# Nanobody variants against a Clavicipitaceae thioredoxin

Target thioredoxin: MAGSMTQIESVEEFDTLLRKSQNLVADFTSGWCKPCGFITPKYNALAQQYSNVKFVVVNVDKNPVLSRRYDVKELPTFLLFRRSRKVDVCYGLDEDALETKVKKLASKTN

Starting nanobody: DVQLQASGGGSVQAGGSLRLSCVASQNISDFVALGWYRQVPGSQRERVALIVSDKITYAGSVEGRFTISRDNAKNSIYLQMNNLKPEDSAVYYCRAVDNFQYWGQGTQVTVSS

Folding the sequences together gives this model.
Amino acid sequence: MAGSMTQIESVEEFDTLLRKSQNLVADFTSGWCKPCGFITPKYNALAQQYSNVKFVVVNVDKNPVLSRRYDVKELPTFLLFRRSRKVDVCYGLDEDALETKVKKLASKTN
Amino acid sequence: DVQLQASGGGSVQAGGSLRLSCVASQNISDFVALGWYRQVPGSQRERVALIVSDKITYAGSVEGRFTISRDNAKNSIYLQMNNLKPEDSAVYYCRAVDNFQYWGQGTQVTVSS
Repeated sequence: MAGSMTQIESVEEFDTLLRKSQNLVADFTSGWCKPCGFITPKYNALAQQYSNVKFVVVNVDKNPVLSRRYDVKELPTFLLFRRSRKVDVCYGLDEDALETKVKKLASKTN
Repeated sequence: DVQLQASGGGSVQAGGSLRLSCVASQNISDFVALGWYRQVPGSQRERVALIVSDKITYAGSVEGRFTISRDNAKNSIYLQMNNLKPEDSAVYYCRAVDNFQYWGQGTQVTVSS
């Protein structure tokens, strides 16, 4: 069966994936956030397009420690990481901004 | 593609035991995370037990009764379920994570009073 986008199930899972991935994007979201679903198709498409970037989903209700760690105050919030460091953020439903930032992240190989 | 085949479910009386198995189509040492989840119809799938690297965590409701383990040589993960209760009745799914996440097809566990 083909794999699907990783839904983070613990802080340790997130930290391990962050350490093992040169480039990672995390979509902080929730089931009660109606607008969040609007950008999900674009997020999934970017994950298919940029195979050198790890894409994960963090449900803030299931992962309150992660949302607090990164001071996530609104949904959706996309955090972009390089070598385990947060290098950028994208707020809300701006698909073009998200794509631009993901493209920039993916173009760096070291 | 990764295939996960879960088995070992069945019907058992309360207080009984079952051992679930999940066989992966590739080397399980390659996965970042391995785990067991369960779902009752009409509810969200819930985490039961998780291995991330070398660290194991359990849902509070099963701690002390369930044990997750793996056997890299057999590409298998297991869930030993002891002292089963009716509220443990669910479809149990195994999960593996590398660049993506993968789910097994599920195995039904039914615990009678």

The site comprised the target's N-terminal stretch from Met1 to Ser10, a helix face running from Glu12 to Lys20, and a nearby strand carrying Lys54. In the starting model, the nanobody's CDR3 lay along the N-terminal stretch, while CDR1 and CDR2 met the helix. All structures and binding effects here were computed, and none was measured.

Nanobody residues are numbered sequentially along the chain. Each variant was made from the baseline, the best design up to that point, and compared with it.

## F100L/Y102W

In CDR3, Phe100 packed against target Gly3 and Ser4, and Tyr102 against target Ala2 and Gly3. The binder carrying F100L/Y102W was predicted to outperform the starting design, and became the baseline.

Both new side chains kept the same partners. Elsewhere, binder Lys55 gained a salt bridge to target Glu12, binder Gln101 gained a hydrogen bond to target Ser4, and binder Asp1 left target Ala2. The pair may have seated the loop better, but neither mutation can be credited alone.

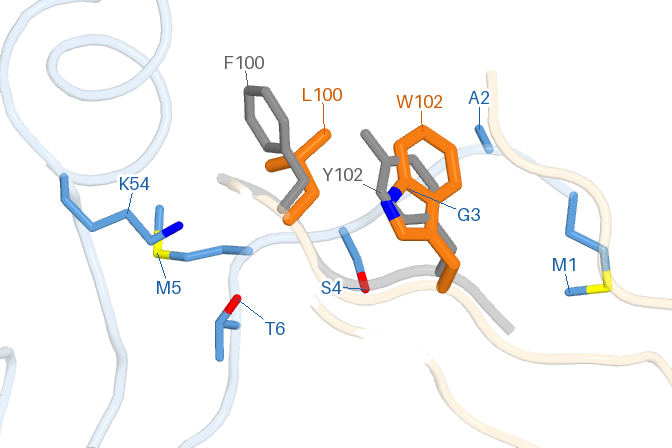
F100L/Y102W beside target Met1 to Thr6, with old side chains in gray, new ones in orange and target residues in blue. Here and below, any dashes link polar atoms that lie close in one sampled model; the discussion ignores those that don't recur across predictions.

## S53L/N99R

Ser53 in CDR2 grazed target Thr16, and the backbone of Asn99 in CDR3 hydrogen-bonded to target Lys54. The S53L/N99R change badly hurt predicted binding.

No reliable pose emerged. An arginine near target Lys54 could have been repelled, though the bulkier leucine may also have contributed.

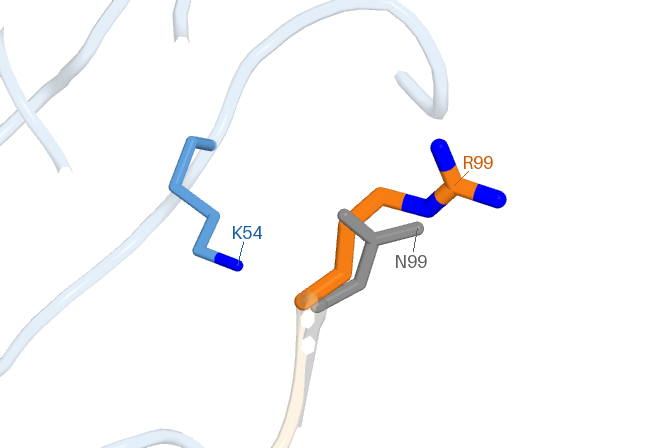
N99R near target Lys54, with the variant laid onto the baseline pose.

## V52R/W102Y

Val52 in CDR2 rested on target Glu12 and Glu13, and Trp102 on target Ala2 and Gly3. Against the baseline, V52R/W102Y was computed to be far worse.

The model could not place the binder with confidence. Tyrosine had been tolerated at position 102 in the starting design, so suspicion fell on arginine, which may have been too long despite the acidic surroundings.

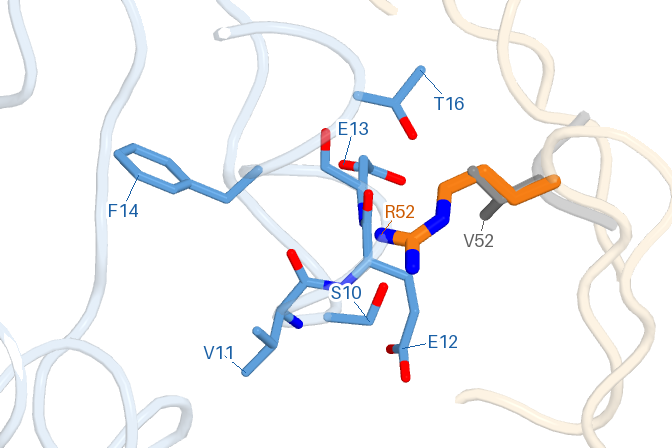
V52R beside target Glu12, Glu13 and Thr16, superimposed on the baseline pose.

## A33V/Q101K

Ala33 in CDR1 packed on target Glu13. Gln101 in CDR3 lay across target Ser4 to Thr6, hydrogen-bonding to Ser4 and to the backbone of Met5 and Gln7. According to the prediction, A33V/Q101K made the binder much worse at holding the target.

The pose became uncertain. Lysine cannot both donate and accept hydrogen bonds as glutamine's amide does, and valine may have crowded the helix.

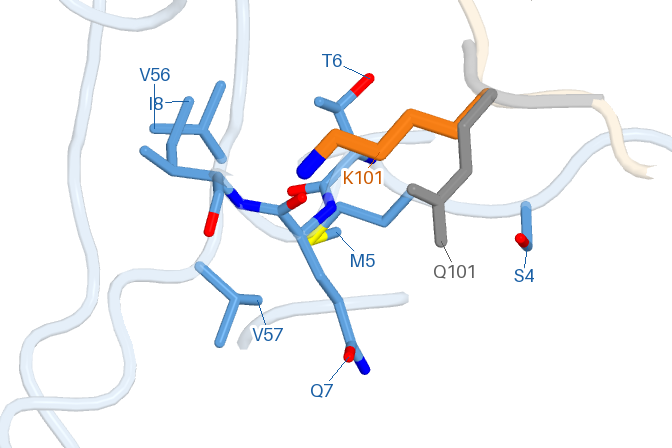
Q101K along target Ser4 to Ile8, overlaid on the baseline pose.

## Q101L

This mutation changed only Gln101, with its hydrogen bonds to target Ser4, Met5 and Gln7. In the calculation, Q101L appeared to compromise binding severely.

No dependable pose remained. Leucine offers bulk without polar groups, which suggested that the amide's bonds to the exposed target backbone mattered.

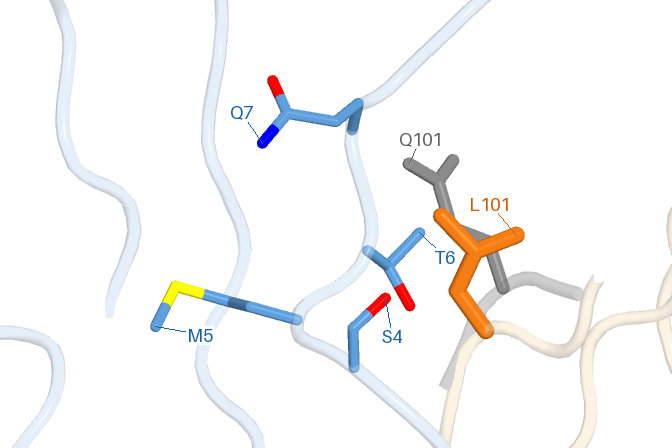
Q101L next to target Ser4, Met5, Thr6 and Gln7.

## L100H

Leu100 packed against target Gly3 and Ser4. The model suggested that L100H would render the binder far less potent than the baseline.

The complex had no well-defined arrangement. Since phenylalanine had been accommodated here, histidine's polarity was a likelier problem than its ring.

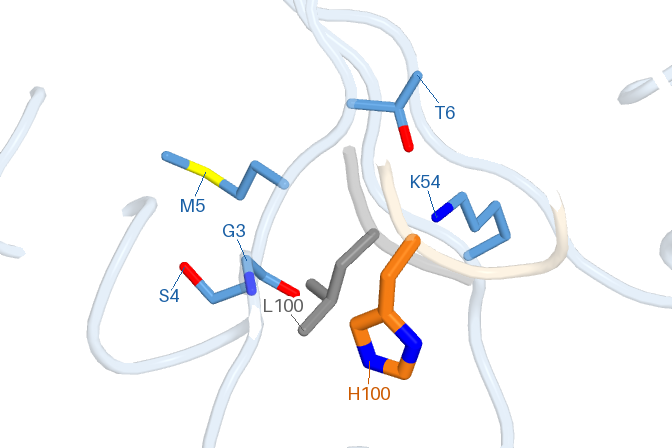
L100H near target Gly3 to Thr6.

## L100T

Threonine next replaced the same leucine over target Gly3 and Ser4. The binder carrying L100T was predicted to underperform the baseline by a wide margin.

Its placement was unresolved. Threonine is short, polar and branched close to the backbone, and probably could not supply the nonpolar cover of leucine or phenylalanine.

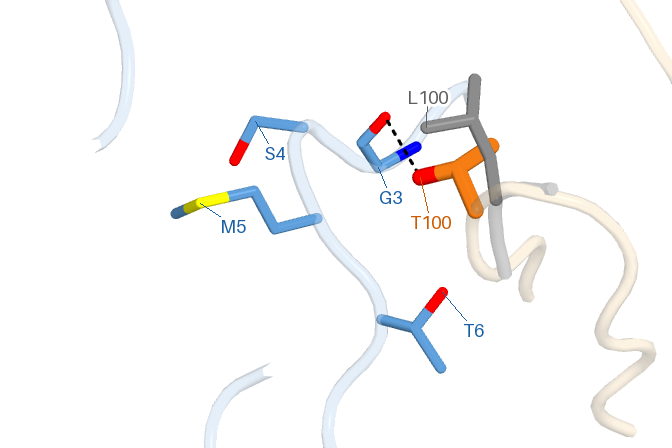
L100T beside target Gly3, Ser4, Met5 and Thr6.

## L50Q

Leu50 in CDR2 made only marginal contact with target Ser10. The L50Q change helped predicted binding and was carried forward.

Gln50 hydrogen-bonded to target Ser10 and Glu13. This polar, acidic patch at the start of the helix was probably a poor setting for leucine, so the gain could have come from the new bonds or from removing that side chain.

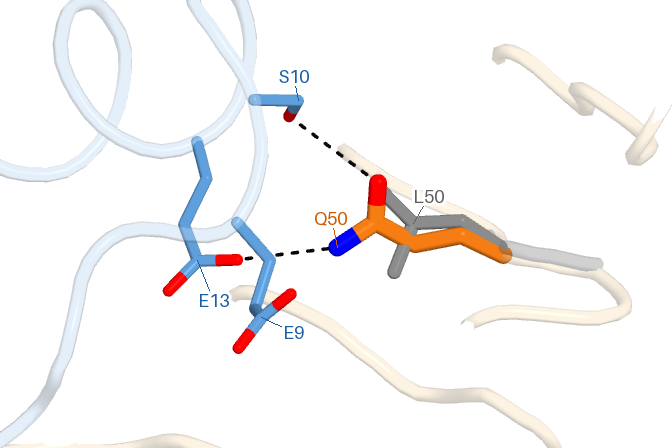
L50Q with target Glu9, Ser10 and Glu13.

## R95Y/L100Y

Arg95 in CDR3 formed a salt bridge with target Glu13, packed on Glu9 and hydrogen-bonded to the Gln7 backbone. Leu100 covered target Gly3 and Ser4. R95Y/L100Y came out far below the baseline in the prediction.

No convincing pose was found. Losing a positive charge between two target glutamates was a plausible cause, although the effect of Tyr100 could not be separated.

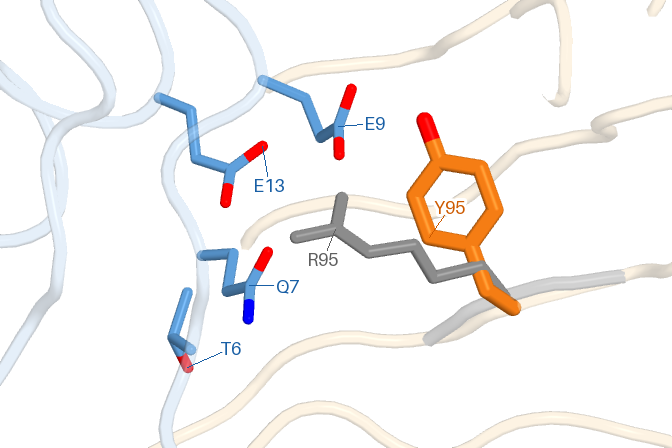
R95Y among target Gln7, Glu9 and Glu13, laid onto the baseline pose.

## Q50A

Gln50 held hydrogen bonds to target Ser10 and Glu13. According to the prediction, Q50A left the binder about as good at holding the target, and the baseline kept glutamine.

Ala50 made no lasting target contact, and binder Asn99 lost a hydrogen bond to target Lys54. Because alanine did about as well without glutamine's bonds, the earlier gain probably owed more to removing leucine.

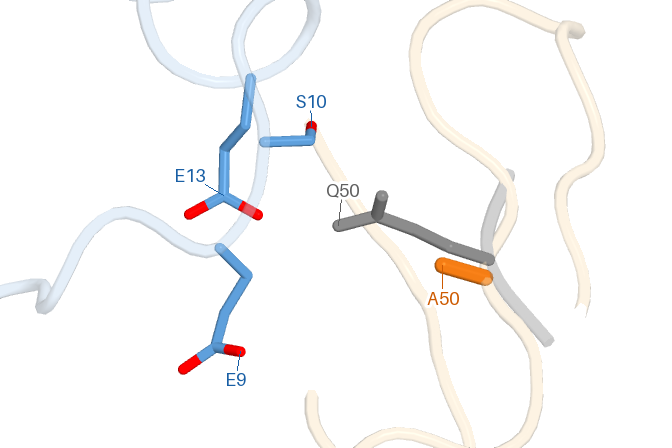
Q50A opposite target Glu9, Ser10 and Glu13.

## V32A/S53I

Val32 in CDR1 packed against target Thr16, Leu17 and Lys20, while Ser53 brushed target Thr16. In the calculation, V32A/S53I appeared to weaken binding greatly.

Ala32 only skimmed its three partners, while Ile53 and binder Val52 now packed on target Thr16. The added contacts may have failed to replace valine's hold on the helix, or isoleucine may itself have been unfavorable.

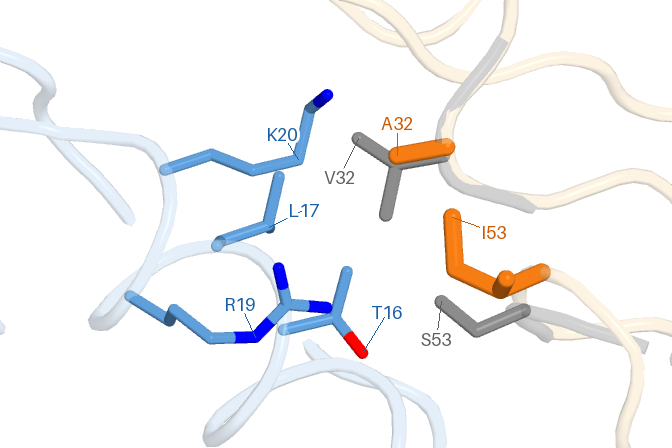
V32A/S53I against target Thr16, Leu17, Arg19 and Lys20.

## A33R/N99Q

Ala33 lightly touched target Glu13, and Asn99 both packed on and hydrogen-bonded to target Lys54. A33R/N99Q was expected to render the binder much less potent than the baseline.

The model gave no trustworthy pose. Arginine may not have fitted in alanine's space, even beside a glutamate, but the longer amide at position 99 could not be excluded as a cause.

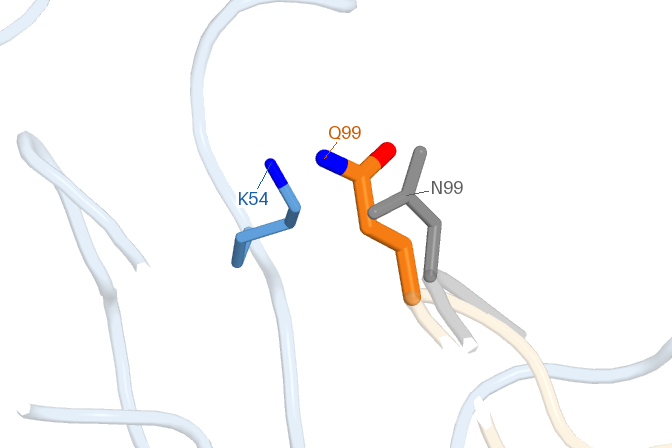
N99Q near target Lys54, superimposed on the baseline pose.

## V97Q/Q101G

Val97 in CDR3 sat in loose contact with target Thr6, Glu13 and Leu17, and Gln101 bonded along target Ser4 to Gln7. The binder carrying V97Q/Q101G was predicted to fall far short of the baseline.

Its position on the target was uncertain. Glycine removed the amide and probably loosened the loop, which fitted the other losses at position 101 and left the effect of Gln97 unknown.

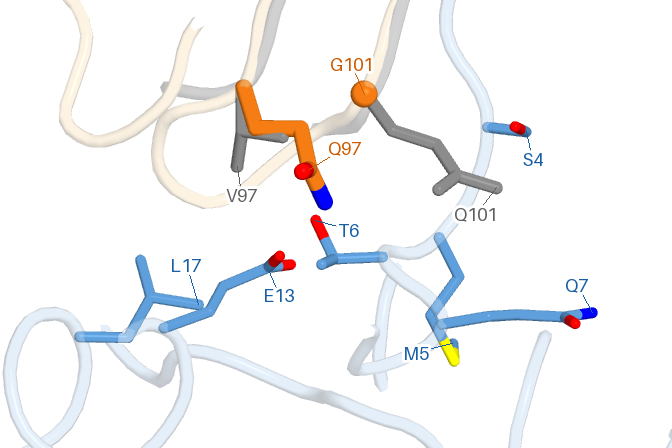
V97Q/Q101G with target Ser4 to Gln7, Glu13 and Leu17, overlaid on the baseline pose.

## V97F/L100I

Val97 only just reached target Thr6, Glu13 and Leu17, and Leu100 lay on target Gly3 and Ser4. The V97F/L100I change sharply reduced predicted binding.

No pose could be assigned reliably. Phenylalanine may have overfilled the space between the target's N-terminal stretch and helix, or isoleucine's branching may have disturbed CDR3.

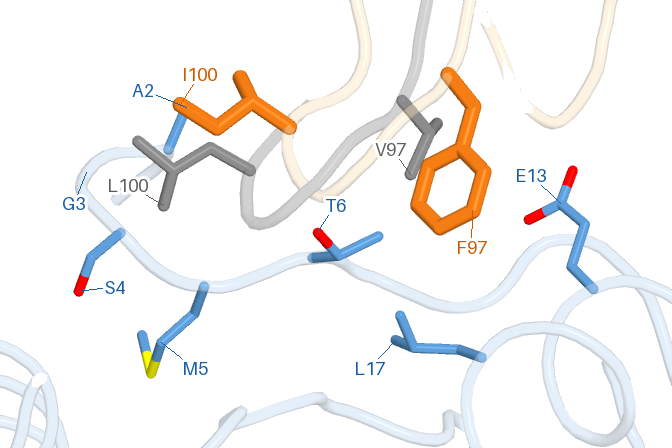
V97F/L100I near target Gly3 to Thr6, Glu13 and Leu17.

## Q101M

Gln101 paired its backbone with that of target Ser4 and made further hydrogen bonds to Ser4, Met5 and Gln7. Relative to the baseline, Q101M was computed to be far worse.

Met101 kept the backbone pairing and packed on target Thr6 and Gln7, but the other bonds disappeared. Small contact shifts at binder Val52 and Asn99 accompanied this. Methionine is close to glutamine in size, so the result pointed to a need for the amide.

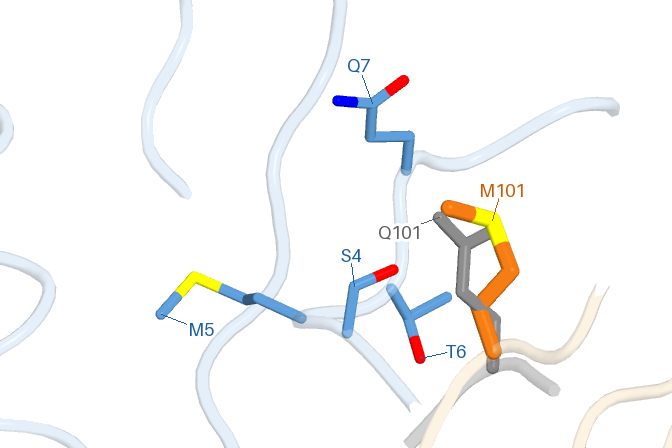
Q101M along target Ser4, Met5, Thr6 and Gln7.

## W102N

Trp102 lay against target Ala2 and Gly3. According to the prediction, W102N left the binder far less able to hold the target.

A clear pose was lacking. Both tyrosine and tryptophan had supported one, so the target's small N-terminal residues may have needed a broad aromatic face to rest on.

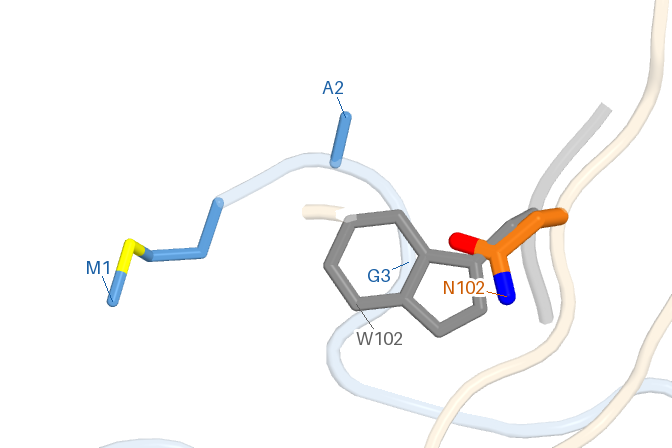
W102N beside target Met1, Ala2 and Gly3.

## V97S

Val97 had only glancing contacts with target Thr6, Glu13 and Leu17. In the calculation, V97S appeared to boost binding, and it joined the baseline.

Ser97 hydrogen-bonded to target Glu13. The backbones of binder Asp98 and Leu100 gained bonds to target Thr6, and binder Trp102 gained one to the target Met1 backbone. In exchange, binder Gln50 lost its bond to target Glu13, and binder Gln101 lost its side-chain contacts with target Ser4. A small hydroxyl probably suited the glutamate and let CDR3 settle closer to the target.

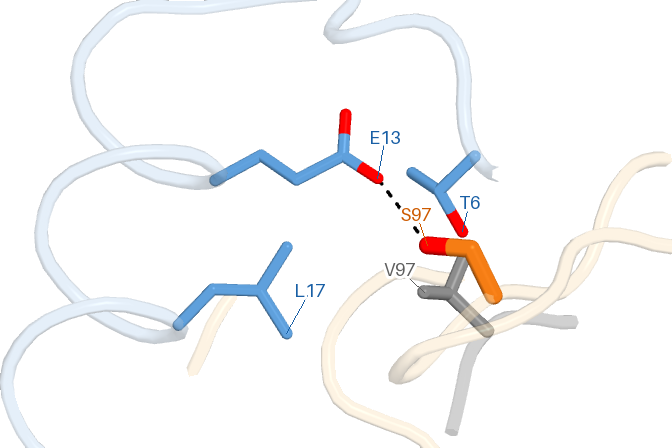
V97S between target Thr6, Glu13 and Leu17.

## D30E

Asp30 in CDR1 had no persistent contact with the target. The model suggested that D30E would leave the binder about equally potent, and the baseline was unchanged.

Glu30 did not engage the target either. A swap that preserved charge away from the interface had little to alter.

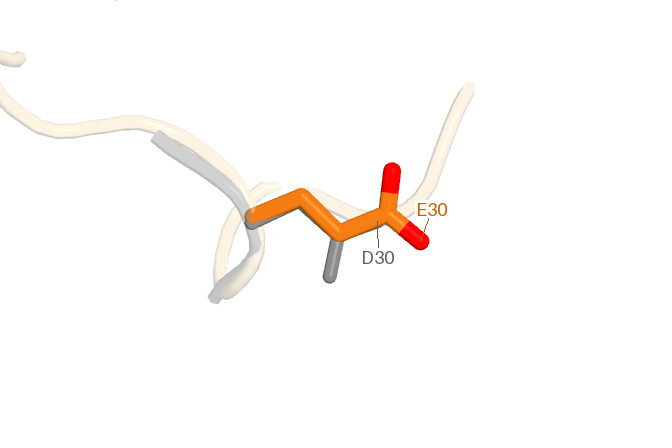
D30E, with no target residue close enough to be drawn.

## S53G/N99Y

Ser53 grazed target Thr16, while Asn99 packed on target Lys54 and hydrogen-bonded through its backbone to target Thr6. The binder carrying S53G/N99Y was predicted to outperform the baseline, and replaced it.

Tyr99 packed on target Leu17, Ser21 and Lys54, hydrogen-bonded to the backbone of Leu17 and Ser21, and paired backbones with Thr6. Gly53 made no steady contact, and binder Gln101 gave up its bond to target Met5 and its packing on Gln7. Tyrosine's ring and hydroxyl plausibly bridged the helix end and the strand, though its contribution was not isolated from glycine's.

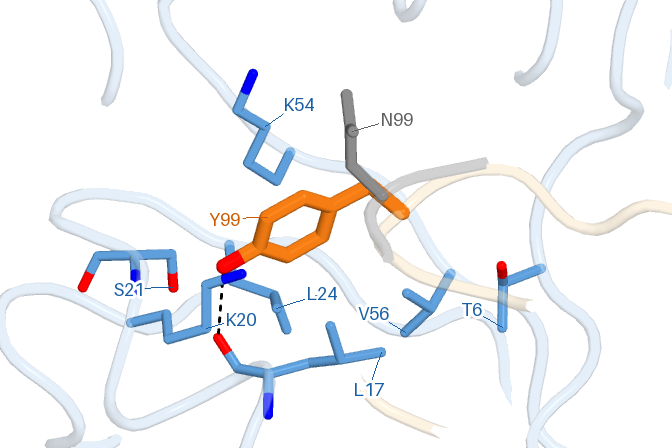
N99Y among target Thr6, Leu17, Ser21 and Lys54.

## The best design

The best design combined L50Q, S53G, V97S, N99Y, F100L and Y102W. It was predicted to bind far better than the starting nanobody, with a confidently modelled interface.

Final nanobody: DVQLQASGGGSVQAGGSLRLSCVASQNISDFVALGWYRQVPGSQRERVAQIVGDKITYAGSVEGRFTISRDNAKNSIYLQMNNLKPEDSAVYYCRASDYLQWWGQGTQVTVSS

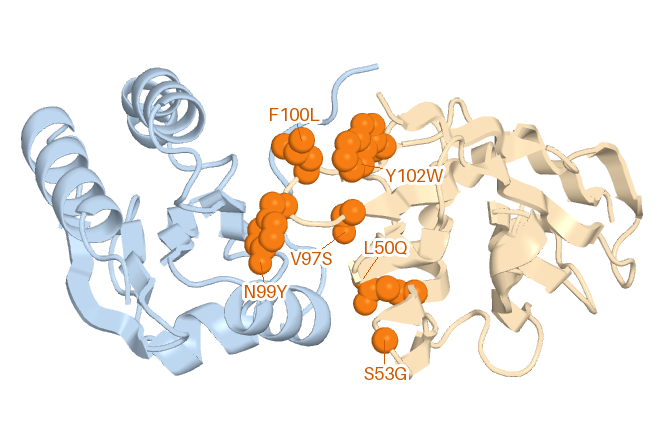
The whole final complex, with the target in pale blue, the binder in pale orange and side chains that differ from the start as orange spheres.

## What the target wants from a binder

The predictions favored a CDR3 running along the target's N-terminal stretch, with backbone hydrogen bonds to Ser4 and Thr6. The clearest side-chain preferences were glutamine at binder position 101, a nonpolar residue such as leucine at 100, and a large aromatic at 102. Single mutations to nonpolar residues at 101, or to smaller or more polar ones at 100 and 102, were heavily penalized.

Around target Glu9, Ser10 and Glu13, the models favored serine over valine at binder position 97, and glutamine or alanine over leucine at 50. Binder Arg95 and Lys55 supplied salt bridges to target Glu13 and Glu12, respectively. Further along the helix, binder Val32 provided nonpolar packing and Tyr99 reached toward the strand, although the evidence for Val32, Arg95 and Tyr99 came only from paired mutations.

With the same caveat, the predictions argued against added bulk at binder positions 33, 52, 53 and 97. Variants placing arginine at 33 or 52 lost their pose despite the neighboring glutamates, suggesting that a complementary charge is useful only where the side chain fits.